# Mutating a nanobody against an NlpC/P60 domain-containing protein

Target, an NlpC/P60 domain-containing protein: MHRACTEFFGIEYNPKGWDCVDLTLAVQRKLFGRGFSVPEDRTQARRQQLNLFRQNLVHTSNPTTGDVALMRDTGRSRADHIGTVFIIGGELCILHTTERTDTLFTRARLLSDLGITLEDYYTWRS

Starting binder, a 124-residue nanobody: QVQLQESGGGLVQAGESLRLSCAASGGTSSIKAMGWFRQAPGKEREFVASILWHSEISYAMDFVKGRFTISRDNSKNTLYLQMNSLKPEDTAVYYCAAALRITLRRSSSYYDYWGQGTQVTVSS

In silico complex, binder last:
Amino acid sequence: MHRACTEFFGIEYNPKGWDCVDLTLAVQRKLFGRGFSVPEDRTQARRQQLNLFRQNLVHTSNPTTGDVALMRDTGRSRADHIGTVFIIGGELCILHTTERTDTLFTRARLLSDLGITLEDYYTWRS
Amino acid sequence: QVQLQESGGGLVQAGESLRLSCAASGGTSSIKAMGWFRQAPGKEREFVASILWHSEISYAMDFVKGRFTISRDNSKNTLYLQMNSLKPEDTAVYYCAAALRITLRRSSSYYDYWGQGTQVTVSS
Repeated sequence: MHRACTEFFGIEYNPKGWDCVDLTLAVQRKLFGRGFSVPEDRTQARRQQLNLFRQNLVHTSNPTTGDVALMRDTGRSRADHIGTVFIIGGELCILHTTERTDTLFTRARLLSDLGITLEDYYTWRS
Repeated sequence: QVQLQESGGGLVQAGESLRLSCAASGGTSSIKAMGWFRQAPGKEREFVASILWHSEISYAMDFVKGRFTISRDNSKNTLYLQMNSLKPEDTAVYYCAAALRITLRRSSSYYDYWGQGTQVTVSS
């Protein structure tokens, strides 16, 4: 397991303070040096943060550590769940947070056990 | 109704191992997750570990990580907790819990059914 991300493990999901976007911004900032402002008004900020992510990202079919996974959670009409990709022991894992698991790695092949469908991977614009 | 029965508790010395079992019966086809909680004297019940019933996805608290392993045998409807390198701080009543929804969350409110508990005592 990647030691640098251990500080995030187990942090409780909170729709008002620690959702998948909050986690992803924190991980990208702290572990990968990518800075984004986090708006104080979270109801408006979610759509804006997703739009900002997409403007800074391009699709990749060969994801690597530090890339972003876009996922669709159970019952959602839109793919609006995100996490950070980590390649661990040659296996693709996603660091993400959900109301079911809180913050942890999930092997991509096991996402469907949580009712989550992987939609796409994105890498950062150079 | 789901019924849960723990076993395998007892008195051991620090550094030894125990394996707890929890047999589930009744309407077990609806179980989506199971977990272990513990309660030491004078303390609130605390989450130890949980596992999805039809997946290998599991979660354990940092204070037991590397020492405790949660597992299950669906053919026997039985949940296990392998406890290695036991410490006096692990002394508690250990409770098995089952949830009818997918969850690995730590609050007891996410779990629908509970066992009676089994005592684990670790002497120094």

The site combined loops around target Gly10–Tyr13 and Glu99–Asp102, strand residues Leu104 and Arg107, and helical residues Arg109, Leu110, Asp113 and Leu114. The binder's CDR2 met the helix and strand, while CDR3 reached the loops. Numbering is sequential along each chain rather than by an antibody scheme.

Each mutation's effect was inferred by scoring a predicted complex, so structures and outcomes alike were computed, not measured. Every variant was built on, and compared with, the incumbent, the best design so far.

## I102L + T103G

In CDR3, binder Ile102 only grazed target Arg100, Asp113 and Leu114, and Thr103 grazed Arg100. The double mutant was superior by the score and became the incumbent.

Binder Leu102 and Leu52 now packed against target Leu114. Binder Leu104 traded packing on target Thr101 for target Leu104 and gained a backbone hydrogen bond to Asp102, although binder Arg105 lost its salt bridge to Glu12. Better hydrophobic fit and a more pliable loop may both have helped, but neither mutation was tested alone.

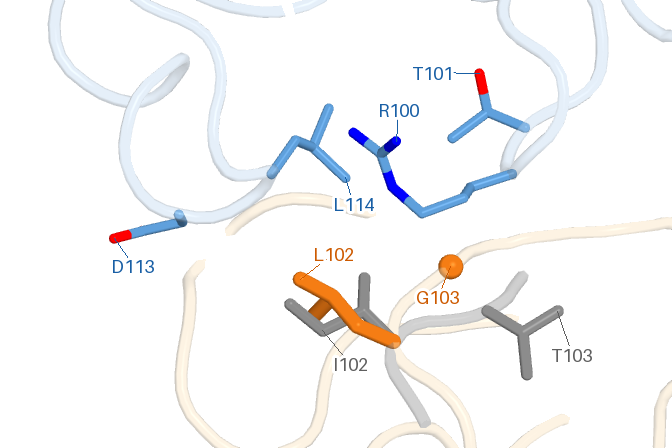
I102L + T103G near target Arg100, Thr101, Asp113 and Leu114, with old side chains gray, new ones orange and target residues blue. Each close-up shows one of several predicted models, with close polar atoms joined by dashes; some don't hold up in repeat predictions, and the text doesn't count them.

## L52H

Binder Leu52, in CDR2, packed against target Leu114. With histidine there, predicted affinity fell sharply, and no reliable pose emerged. A polar ring probably suited this hydrophobic contact poorly.

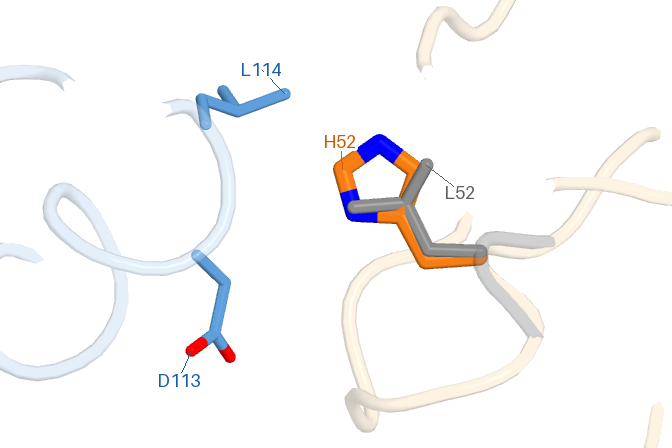
L52H beside target Asp113 and Leu114.

## R105Y

Binder Arg105, in CDR3, formed a salt bridge with target Asp102, hydrogen-bonded to the Glu99 backbone and lay against Arg100 and Thr101. Tyrosine was predicted to be strongly deleterious. The binder could not be placed with confidence, plausibly because a rigid, neutral ring cannot replace a flexible cation among acidic groups.

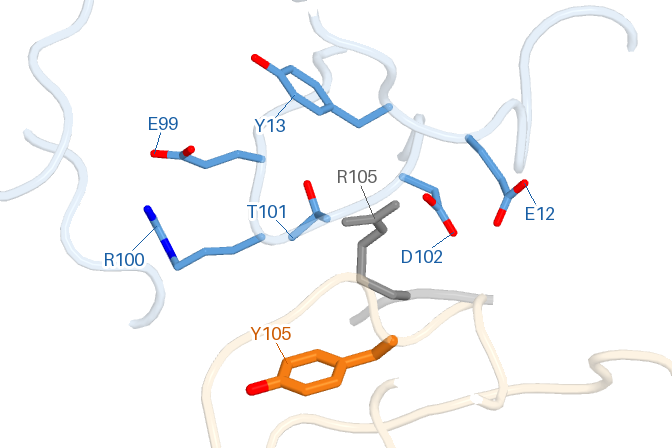
R105Y among target Glu12, Glu99, Arg100 and Asp102.

## Y59K

CDR2's Tyr59 hydrogen-bonded to target Asp102 and packed on target Leu104. The lysine variant was inferior by the score.

Lys59 made a salt bridge with target Asp102 and a hydrogen bond to the Thr101 backbone. However, it no longer packed on target Leu104, and binder Leu104 lost both that same contact and its backbone bond to Asp102. The new charge pairing apparently did not make up for the ring's packing.

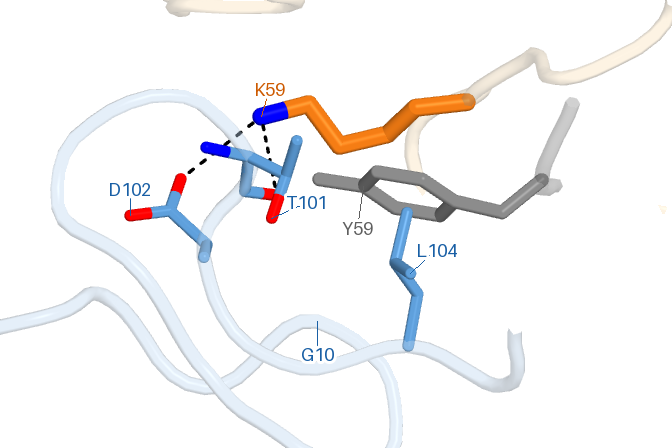
Y59K with target Gly10, Thr101, Asp102 and Leu104.

## Y110I

Binder Tyr110, in CDR3, made only slight contact with target Arg100. Isoleucine proved far inferior by the score and left the pose uncertain. So light a contact does not explain the loss; the aromatic ring may also have supported the loop's shape.

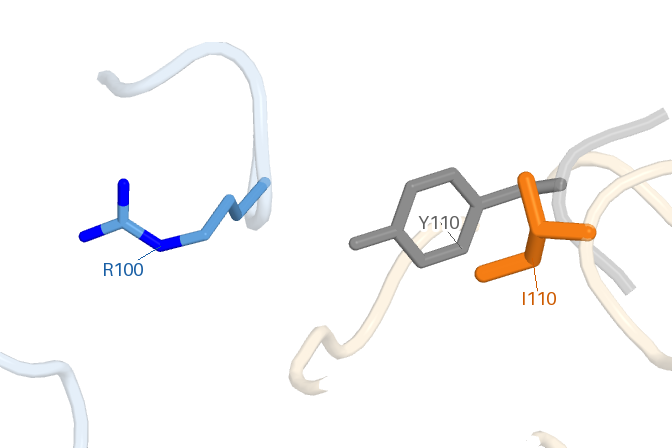
Y110I near target Arg100.

## E56G

Glu56 of CDR2 formed salt bridges with target Arg107 and Arg109. Predicted affinity fell steeply with glycine, and the complex had no dependable pose. The mutation removed the charge but also freed the backbone, so a loosened CDR2 could account for the result without the salt bridges being essential.

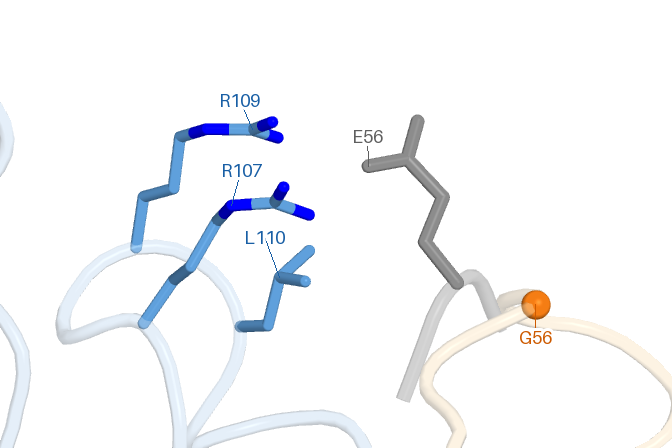
E56G facing target Arg107, Arg109 and Leu110.

## L104F + R105K

Binder Leu104 packed on target Leu104 and made backbone hydrogen bonds with Arg100 and Asp102, while binder Arg105 engaged target Glu99 through Asp102. Together, the mutations were predicted to be deleterious.

Phe104 kept the packing but lost the backbone bond to target Asp102, and binder Arg106 lost its own backbone bond there, along with its packing on Glu12. Lys105 formed salt bridges with both target Glu12 and Asp102. A disturbed backbone fit may have outweighed the extra salt bridge, though neither mutation could be singled out.

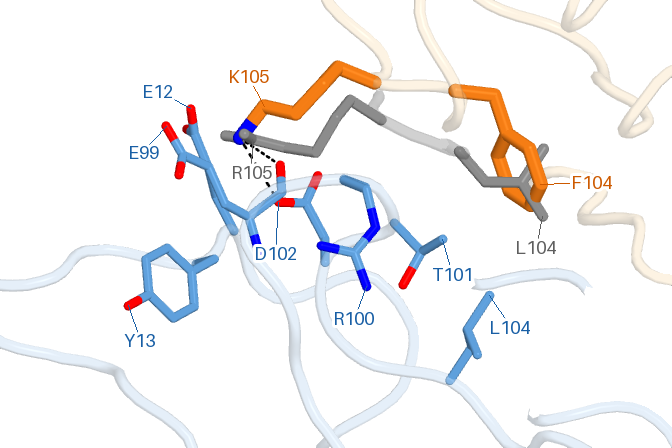
L104F + R105K against target Glu12, Arg100, Asp102 and Leu104.

## L102S

Binder Leu102 rested against target Leu114. Serine was predicted to be highly deleterious, giving no trustworthy pose. Small and polar, it probably left that hydrophobic contact unfilled.

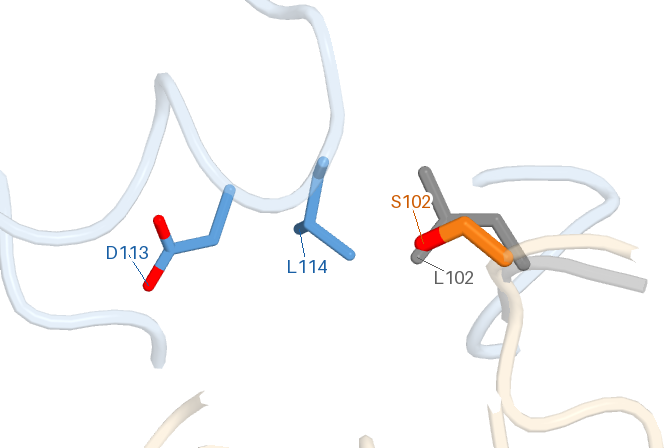
L102S near target Asp113 and Leu114.

## L102Y + S107L

These mutations replaced binder Leu102, which packed on target Leu114, and CDR3's Ser107, which brushed target Glu12. The variant was far inferior by the score, with no convincing placement. Tyrosine may have been too bulky, or leucine unsuited to an acidic neighbor; the two effects were not separated.

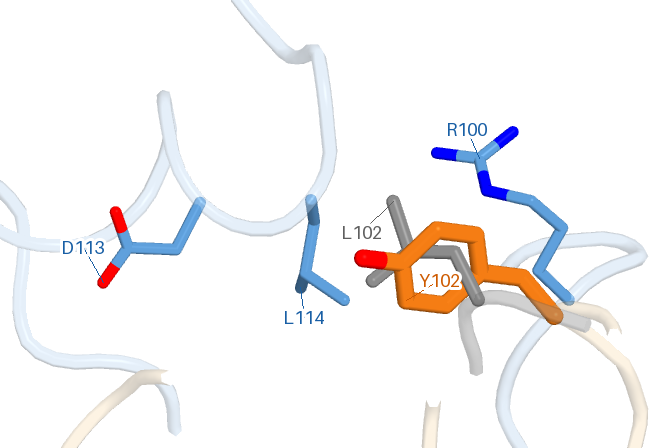
L102Y with target Arg100, Asp113 and Leu114.

## G103R + R106N

Binder Gly103 lay lightly against target Arg100 and Thr101. Binder Arg106 hydrogen-bonded to the target Gly10 backbone, packed on Glu12 and Asp102, and bonded to Asp102 through its own backbone. Predicted affinity fell a long way, and the pose was unresolved. An arginine beside target Arg100 could cause crowding or repulsion, and asparagine lacks the reach and charge of Arg106. Either might have been responsible.

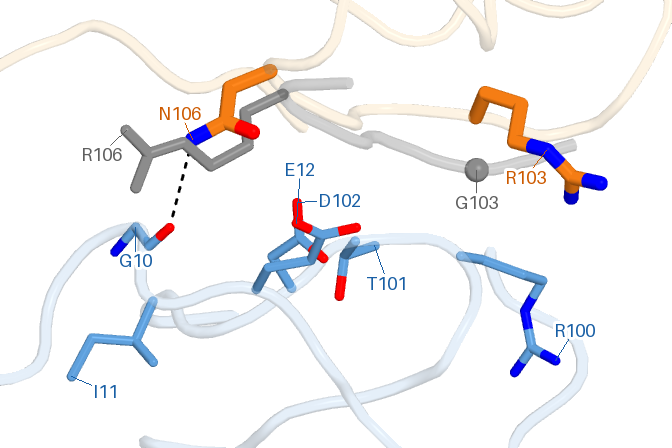
G103R + R106N among target Gly10, Glu12, Arg100 and Asp102.

## E56W

Here tryptophan replaced binder Glu56, the salt-bridge partner of target Arg107 and Arg109. The mutation was predicted to be roughly neutral, and the incumbent stayed.

Trp56 made no persistent target contact, while binder Arg105 gained a salt bridge with target Glu12 and packing on Tyr13. The salt bridges at position 56 thus appeared dispensable, which made backbone flexibility the likelier explanation for E56G.

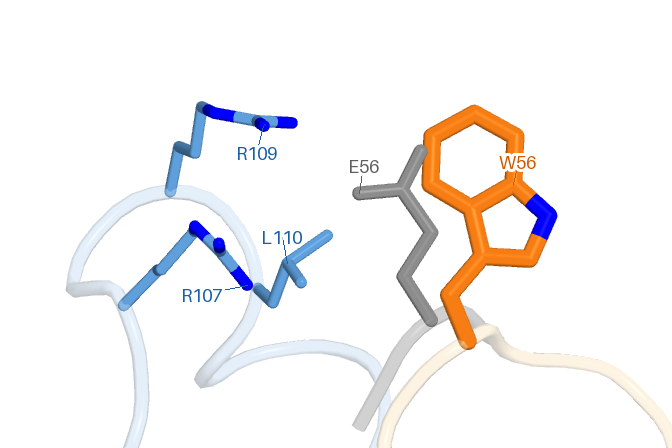
E56W near target Arg107, Arg109 and Leu110.

## R105Y + R106K

Between them, binder Arg105 and Arg106 contacted target Gly10, Glu12 and Glu99 through Asp102. Replacing both was predicted to be severely deleterious, and no credible pose was found. R105Y had done similar harm alone, so this variant revealed little about lysine at 106.

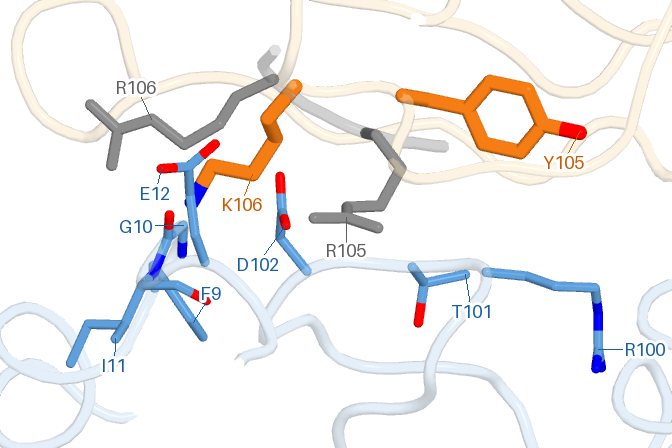
R105Y + R106K with target Gly10, Glu12, Arg100 and Asp102.

## Y110W

Binder Tyr110, at the fringe of target Arg100, was changed to tryptophan. Predicted affinity rose, and this variant became the incumbent, retaining I102L + T103G.

Trp110 packed against target Arg100. Elsewhere, binder Glu56 gained packing on target Leu110, and binder Arg105 recovered its salt bridge with Glu12. The larger ring probably offered the arginine a broader face, as in a cation–π contact, consistent with the poor showing of isoleucine.

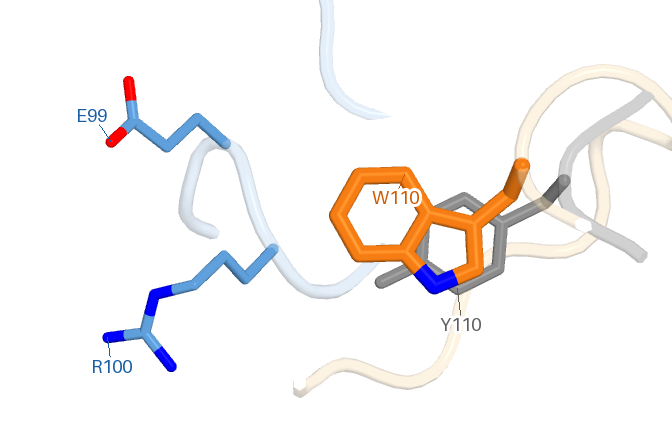
Y110W beside target Glu99 and Arg100.

## S108E

Binder Ser108, in CDR3, had no lasting contact with the target. Glutamate was about equal by the score and was not kept. It made no steady contact either, suggesting that this position lay outside the interface.

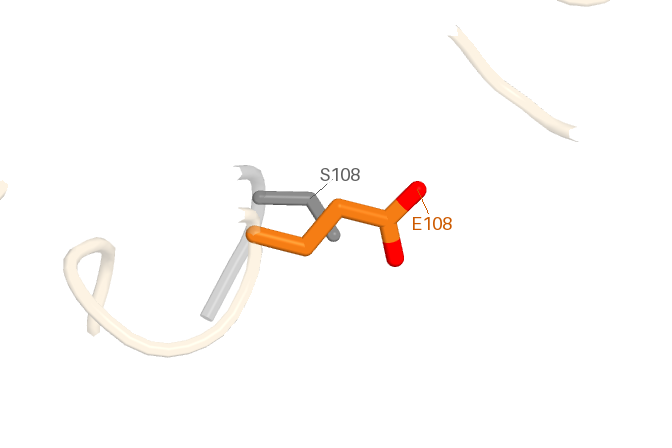
S108E, with no target residue close enough to be drawn.

## Y59N

In the incumbent, binder Tyr59 packed on target Gly10, Asp102 and Leu104 and hydrogen-bonded to Asp102. Predicted affinity fell with asparagine.

Asn59 retained only the packing on target Leu104, and binder Arg106 lost its packing on Glu12 and Asp102. Like lysine, asparagine seemed unable to supply tyrosine's combination of a broad ring and a hydrogen-bonding tip.

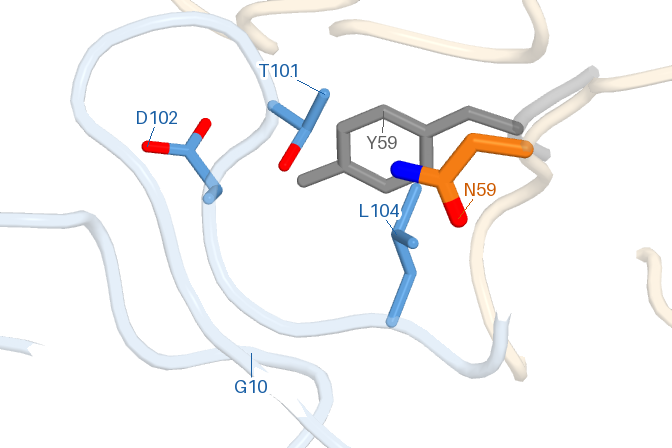
Y59N with target Gly10, Thr101, Asp102 and Leu104.

## What the predictions favor

The best design carried I102L + T103G + Y110W. It was far superior to the start by the score, although its modelled interface was only moderately confident.

Final binder: QVQLQESGGGLVQAGESLRLSCAASGGTSSIKAMGWFRQAPGKEREFVASILWHSEISYAMDFVKGRFTISRDNSKNTLYLQMNSLKPEDTAVYYCAAALRLGLRRSSSWYDYWGQGTQVTVSS

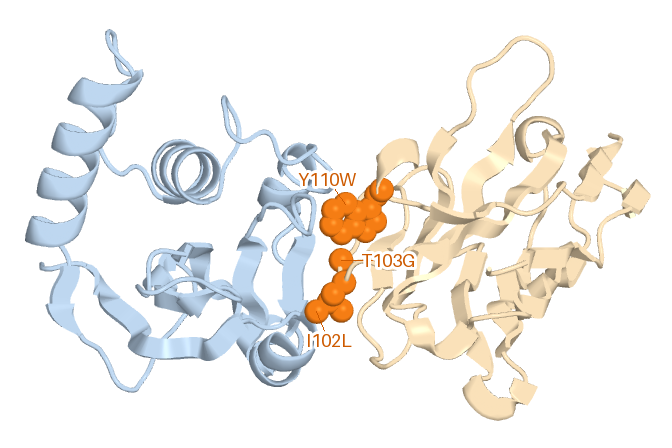
The final complex, with the target pale blue, the binder pale orange and the mutated side chains as orange spheres.

On the target's helix, the predictions favor aliphatic side chains around Leu114 and Leu110, supplied by binder Leu52, Ile57 and Leu102, with Ser55 hydrogen-bonding to Asp113. Along the target's loops, they favor binder Leu104 pairing backbones with Arg100 and Asp102, preceded by the small Gly103, and arginines at 105 and 106 near Glu12 and Asp102. They also favor two binder aromatics: Tyr59 spanning target Asp102 and Leu104, and Trp110 against target Arg100.

Binder position 108 accepted glutamate, and position 56 accepted tryptophan but not glycine. The other changes the predictions disfavor are polar residues facing target Leu114, tyrosine at binder 105, and loss of the ring at binder 59 or 110. Extra salt bridges did not compensate in variants that gave up packing and backbone hydrogen bonds.